# Nanobody substitutions against RNA polymerase subunit omega

The target is bacterial DNA-directed RNA polymerase subunit omega: MVCLDEVTPVIKPTLEELLDQVENKYALVIATAKRARQVKDGSLPMVDIDSANPVTVALEEIATGKIRVEE

The starting nanobody, numbered sequentially along its chain, is: DVQLVESGGGSVQAGGSLRLSCAASGRTFSELAMAWFRQAPGKEREFVVAIRVSRGTTSYADSVKGRFTISVDNAKDTVYLQMNSLKPEDTAVYYCAAGNFLSGRESYYFYWGLGTQVTVSS

Here is the predicted structure of the unmutated complex.
Amino acid sequence: MVCLDEVTPVIKPTLEELLDQVENKYALVIATAKRARQVKDGSLPMVDIDSANPVTVALEEIATGKIRVEE
Amino acid sequence: DVQLVESGGGSVQAGGSLRLSCAASGRTFSELAMAWFRQAPGKEREFVVAIRVSRGTTSYADSVKGRFTISVDNAKDTVYLQMNSLKPEDTAVYYCAAGNFLSGRESYYFYWGLGTQVTVSS
């Protein structure tokens, strides 16, 4: 029996990773949720990534500056 | 917006040291994530080190850990890269970059300097 003991590294930002870097965590969560809903509802992604996950798309957009986090 | 000006590049013998500077202007310095990337001839630009200015949190590429140290001077809105134990493979144009989030990924950085040449002779 062969066991796979390696975990593929995460190559896209996680919400946790970005939350660790902001002072206003609430604003980040709200911005992510709002944008993810827009993507789920058919809005075109502003980033070129290989994921259909609306939250992953939203996080990449925020991380790369395509979406501003409102205060 | 943000303007970045690198300085401190030059030529040095293997084993030597250099300190690069990157002066930032145009935005509140404490809100930035700042990074150094480098590009050797014929190679793609690669991550060297980043710092979250407000927190002092850093991330280093494995190839430079223990040899390079990033620091900030908040009074001068300037980031420094102290490069020790330099090797010929460190020869590259070094670019200062700034964005909103600390990352090893080039796409997180929106503002870029013009670069400063570092040459390490064997």

All structures and binding effects described here are computed predictions, not measurements.

## CDR3 and its target contacts

Is S107D/F110I favourable or unfavourable for binding? Strongly favourable, by prediction. In CDR3, D107 packs against target T64, which serine only grazed, despite lying near the like-charged target E60. I110 keeps phenylalanine's contact with target G65 but loses T64. These contacts do not clearly explain the gain or separate the substitutions. This variant becomes the parent sequence, the baseline for comparison and further substitutions.

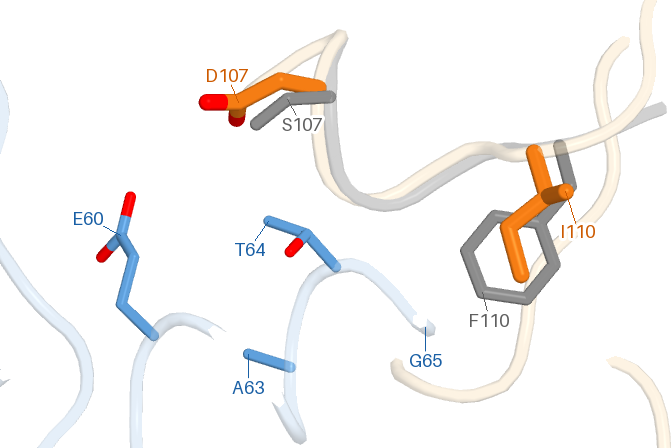
S107D and F110I near target E60, T64 and G65, with old side chains gray, new ones orange and target residues blue. Only one of the repeated predictions is pictured each time, with dashes for its possible hydrogen bonds; the text counts only contacts that most of the models share.

Should I worry that L102H/R105L/D107Y/Y108F might wreck binding? Yes, predicted binding falls sharply, with no reliable pose, so the parent stays. Leucine cannot reproduce binder R105's salt bridge to target E60, a plausible cause among four simultaneous CDR3 changes.

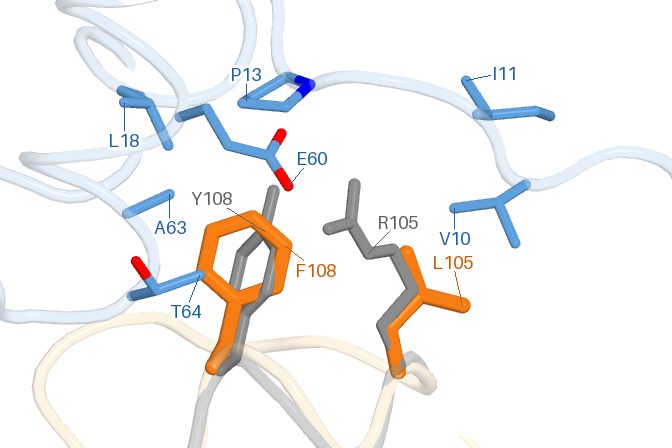
R105L and Y108F laid onto the parent's pose, near target I11, P13, E60 and A63.

Could F101N/R105Y give the binder a tighter hold? No, the modelled hold is far looser and the placement uncertain. In the parent, which is retained, F101 lies against target L18, Q21, V22, I62 and A63. Small, polar asparagine probably suits this largely hydrophobic patch poorly, and tyrosine also removes the charge at binder position 105.

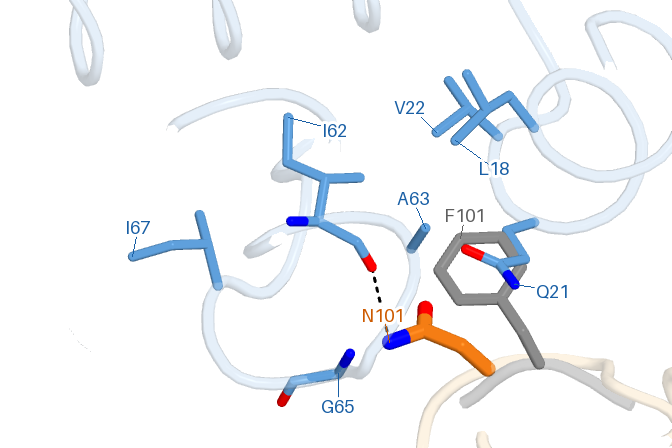
F101N beside target L18, Q21, V22, I62 and A63.

Does R52Y/L102F/Y108L/I110V help or harm binding? It is predicted to do great harm, leaving no dependable pose, and is dropped. It alters both binder residues that hydrogen-bond to target Q21, R52 in CDR2 and L102 in CDR3, while shrinking those against target A63 and G65. No single cause can be identified.

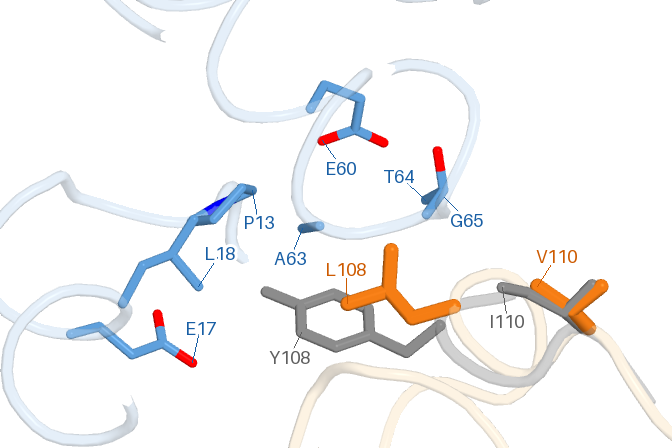
Y108L and I110V laid onto the parent's pose, near target P13, A63, T64 and G65.

Is I110M a reason to worry about binding? No, it seems to leave predicted binding alone, and the parent keeps isoleucine. Both side chains rest on target G65, suggesting that either a branched or an unbranched hydrophobic group can cover this glycine.

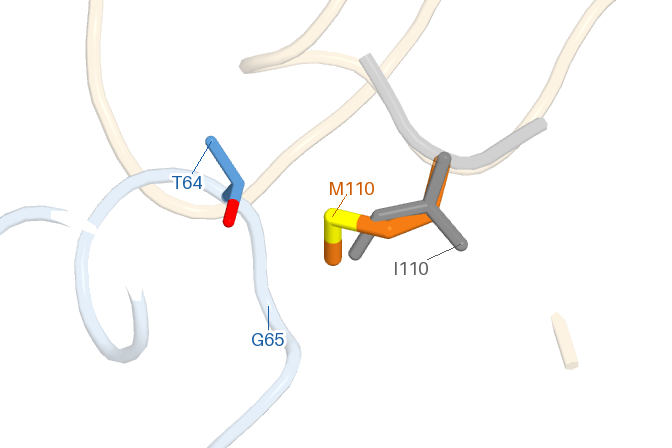
I110M beside target T64 and G65.

## CDR1, CDR2 and the neighbouring CDR3 loop

Could E31K strengthen the grip? No, the computed grip stays similar, so it is not adopted. In CDR1, E31 has no stable target contact, whereas K31 forms a salt bridge with the target's C-terminal E71. An exposed ion pair at a chain end may be worth little in water.

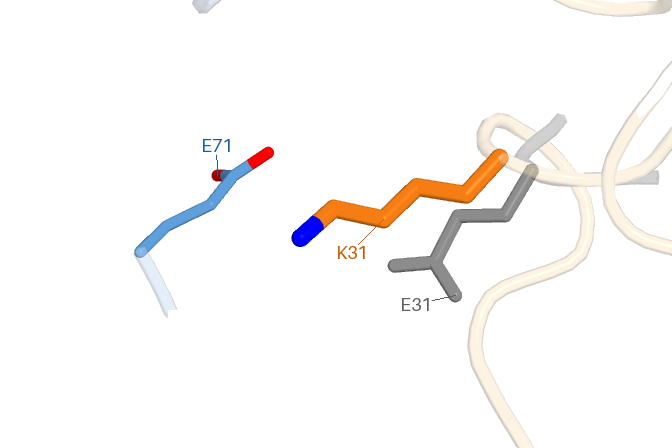
E31K beside target E71.

Is R52L favourable or unfavourable? Favourable for predicted binding, and it joins the parent sequence. Arginine's hydrogen bond to target Q21 gives way to leucine packing against the same residue. A compact nonpolar contact may serve better here than a long, flexible, charged side chain.

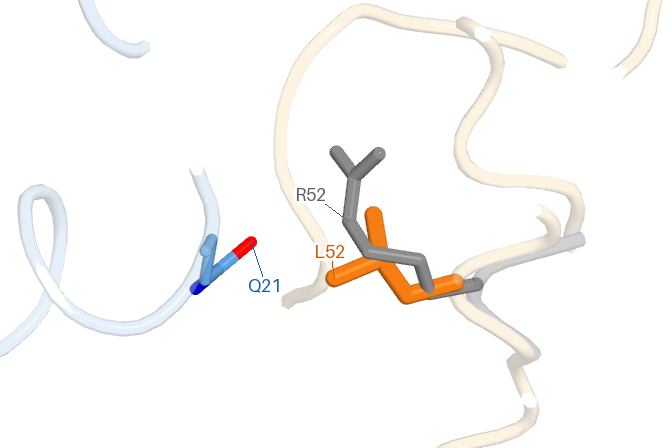
R52L beside target Q21.

Should I fear that S54R/L102F/R105Q/D107E will spoil binding? Yes, it is expected to worsen greatly, and no convincing pose emerges. Binder S54 has no lasting contact to lose, but neutral glutamine gives up R105's salt bridge just as a longer acid arrives near target E60. That combination may be costly, and the parent stands.

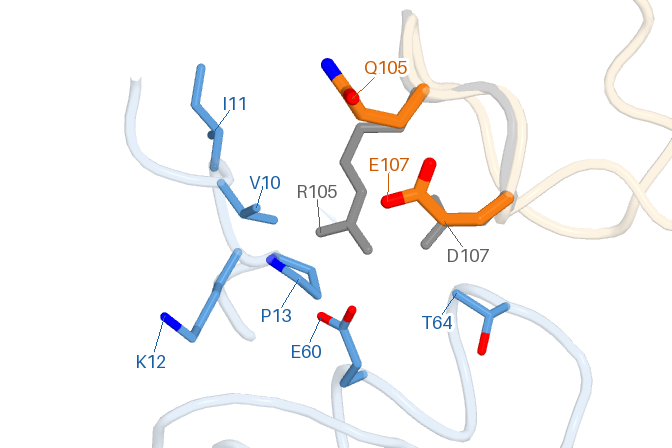
R105Q and D107E laid onto the parent's pose, near target I11, E60 and T64.

Could L102Y/I110A tighten the hold? No, the predicted hold is looser, and the parent is unchanged. Y102 preserves the backbone hydrogen bond to target Q21 and adds packing there, but A110 no longer makes steady contact with target G65. Alanine may be too short, although neither substitution is tested alone.

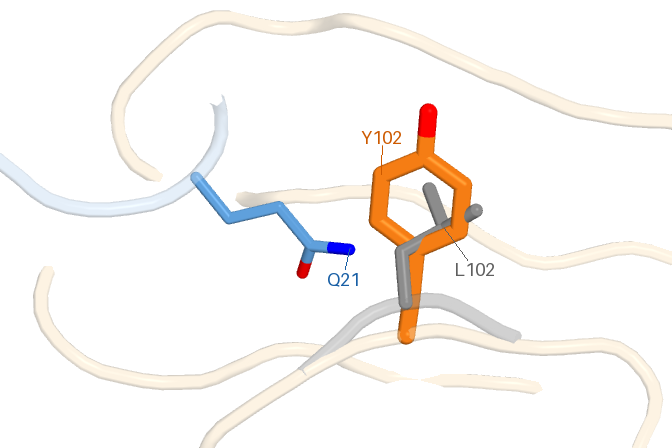
L102Y beside target Q21.

## CDR3 against the hydrophobic patch and target E60

Is N100T/F101M/L102M/Y108N good or bad for binding? Very bad, according to the prediction, which cannot place the binder reliably. N100 has no steady target contact, but F101 and Y108 both pack on target A63. Losing both rings may dismantle that surface, and the variant is set aside.

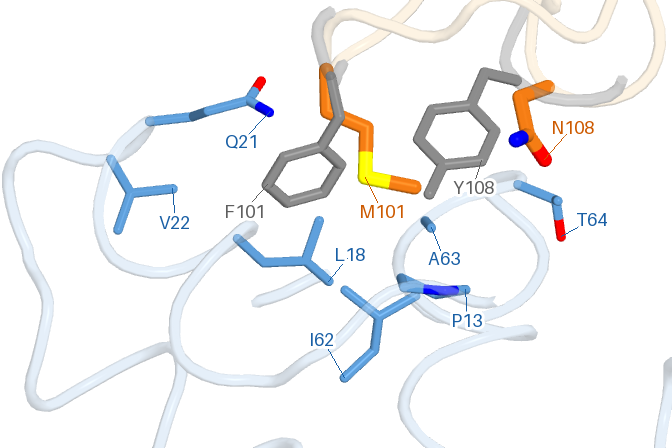
F101M and Y108N laid onto the parent's pose, near target L18, V22, I62 and A63.

Should I worry about R105T? Yes, this substitution alone greatly weakens predicted binding and leaves the pose unresolved. Binder R105 packs on target V10, hydrogen-bonds to the backbone of I11 and pairs with E60. Short, neutral threonine presumably cannot span these partners, so arginine stays. Its loss could also account for the setbacks in the earlier variants that replace it.

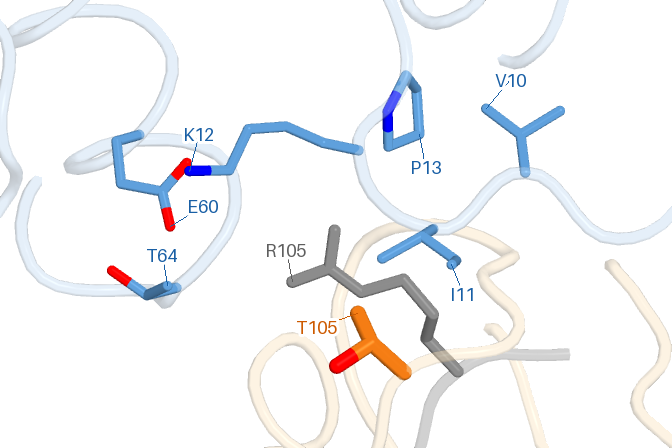
R105T near target V10, I11 and E60.

Could S59N/G104S/Y108F/I110M give a tighter hold? Yes, the modelled hold is tighter, and all four enter the parent sequence. Binder positions 59 and 104 make no steady target contact before or after, and M110 still covers target G65. F108 packs on target P13, A63 and T64, where tyrosine reached only A63. Removing the hydroxyl may let the ring settle better, but its contribution is not isolated.

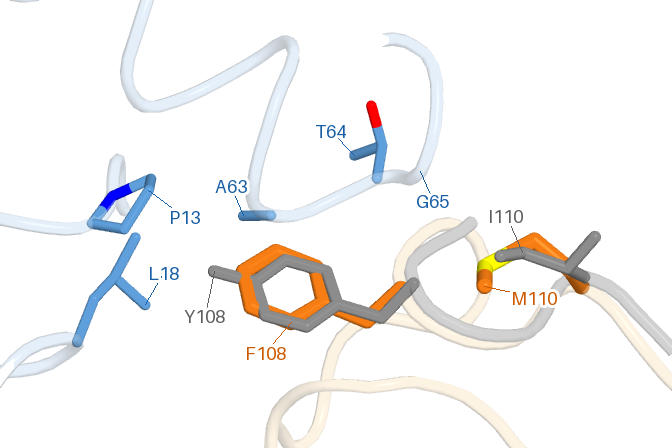
Y108F and I110M near target P13, A63, T64 and G65.

Does F101Y/L102Y favour or disfavour binding? It strongly disfavours predicted binding, gives no trustworthy pose and is discarded. Y102 sits in a bound pose in the earlier L102Y/I110A variant, so suspicion leans toward Y101. Its hydroxyl may be hard to accommodate among target L18, V22 and I62.

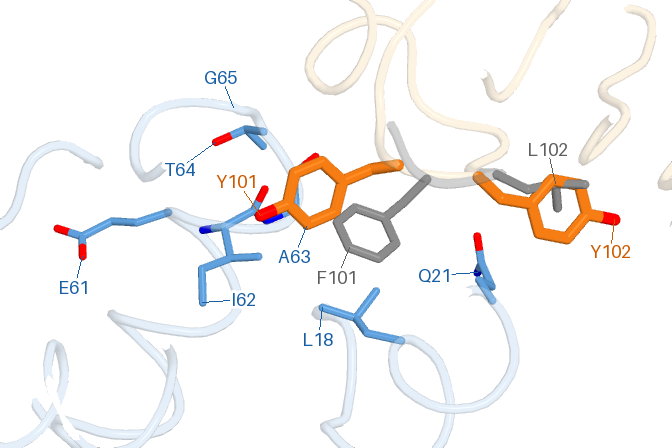
F101Y and L102Y laid onto the parent's pose, near target L18, Q21, I62 and A63.

## The periphery and the surface around target Q21

Might E31K/S54A damage binding? No, computed binding is about the same, and the parent stays. Neither binder position contacts the target consistently before or after. K31's earlier salt bridge to target E71 does not recur, which suggests it is a marginal interaction.

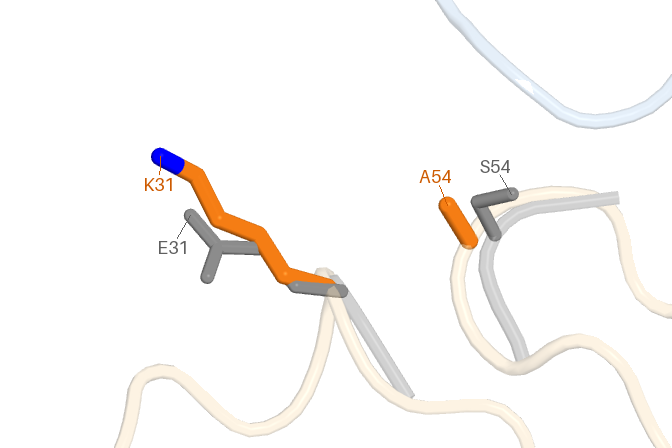
E31K and S54A, with no target residue close enough to draw.

Could L52Y/L102V make the hold firmer? No, it is predicted to be much looser, so both leucines remain. Y52 packs on target Q21 and adds a hydrogen bond to its backbone, while V102 keeps its own backbone bond to Q21. The contacts do not explain this loss.

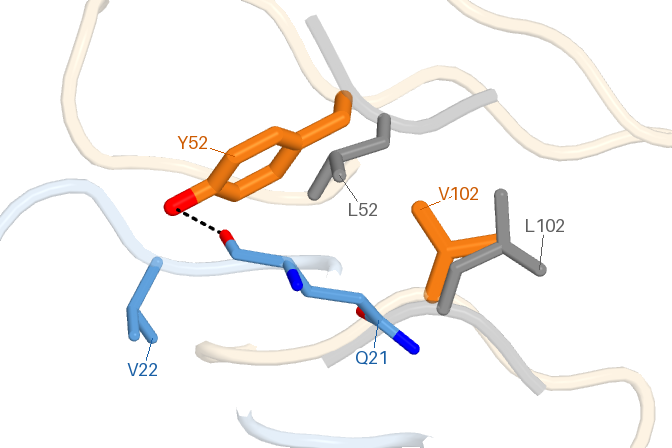
L52Y and L102V beside target Q21 and V22.

## CDR3 along target A63, T64 and G65

Is S30F/D107S/F108E/M110N favourable or unfavourable? Strongly unfavourable in the prediction, with no credible pose, and it is not kept. Binder S30 has no steady contact, and serine at 107 removes a charge near target E60. The likelier problem is that charged and polar groups replace binder F108 and M110, which cover target P13, A63, T64 and G65.

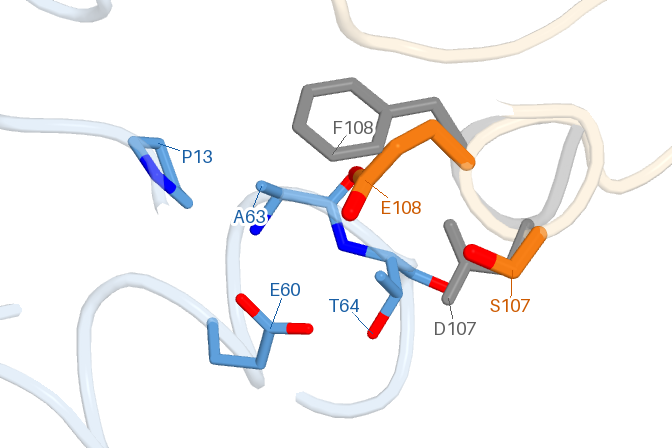
F108E and D107S laid onto the parent's pose, near target P13, E60, A63 and T64.

Should I be concerned about F101S/F108V? Yes, expected binding drops steeply and the binder's position becomes uncertain. Serine and valine probably cannot fill the space the two rings occupy around target A63, so the parent keeps both phenylalanines.

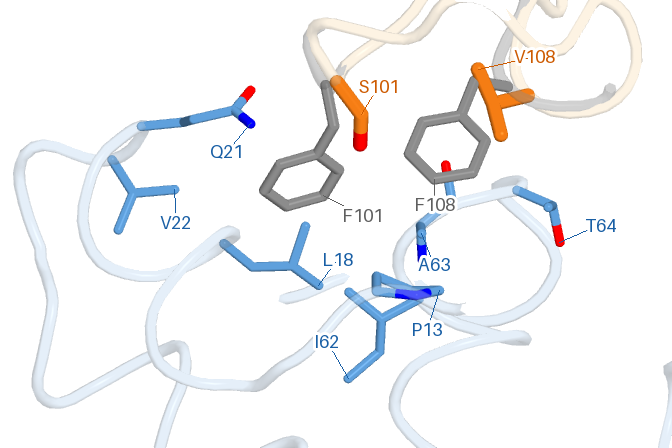
F101S and F108V laid onto the parent's pose, near target P13, L18, I62 and A63.

Could L52R/N59S/F108Y/M110F improve the hold? No, restoring these starting residues makes the predicted hold far looser, and the parent stands. R52 only brushes target Q21, Y108 loses target P13 and T64, and S59 still has no steady contact. F110 adds target T64 to its G65 contact, evidently without compensating. The result fits the earlier gains from L52 and the variant carrying F108.

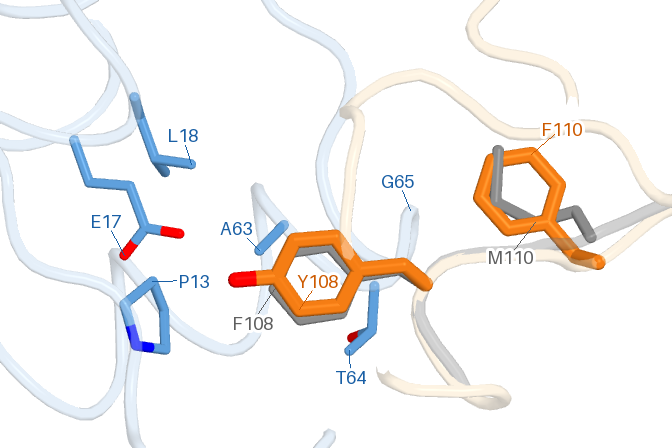
F108Y and M110F near target P13, A63, T64 and G65.

## What the target asks of a binder

The best design carries R52L/S59N/G104S/S107D/Y108F/F110M, has a confidently modelled interface and is predicted to bind far better than the start: DVQLVESGGGSVQAGGSLRLSCAASGRTFSELAMAWFRQAPGKEREFVVAILVSRGTTNYADSVKGRFTISVDNAKDTVYLQMNSLKPEDTAVYYCAAGNFLSSREDFYMYWGLGTQVTVSS

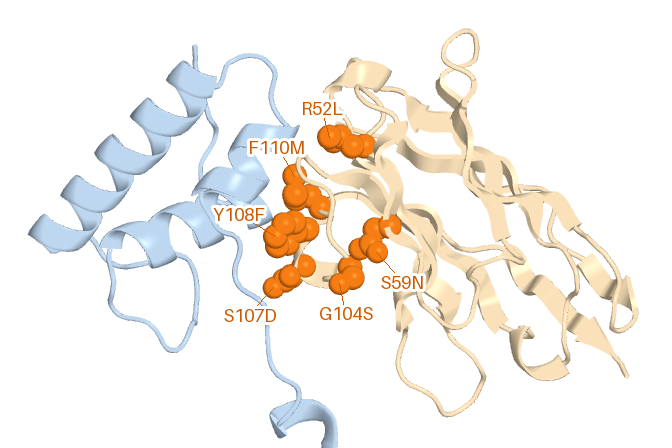
The final complex, with the target pale blue, the binder pale orange and side chains that differ from the start as orange spheres.

The predictions favour an interface carried mainly by CDR3. The clearest requirement is arginine at binder position 105, linking target V10, I11 and E60. Phenylalanine is favoured at 101, against target L18, Q21, V22, I62 and A63, and at 108, against target P13, A63 and T64, though neither position is changed alone. At 110, isoleucine and methionine cover target G65 about equally well.

Around target Q21, the models favour leucine at binder position 52 for packing and retain L102 with its backbone hydrogen bond. Binder R55, never varied, hydrogen-bonds to the backbone of target D20 and V22 despite lying near the positive target K25. Binder D107 is likewise tolerated near target E60.

The predictions argue against replacing R105, shrinking the two phenylalanines or making the hydrophobic positions polar. They give little reward for changes at binder positions 31 and 54, and an extra salt bridge or hydrogen bond does not by itself mean better predicted binding.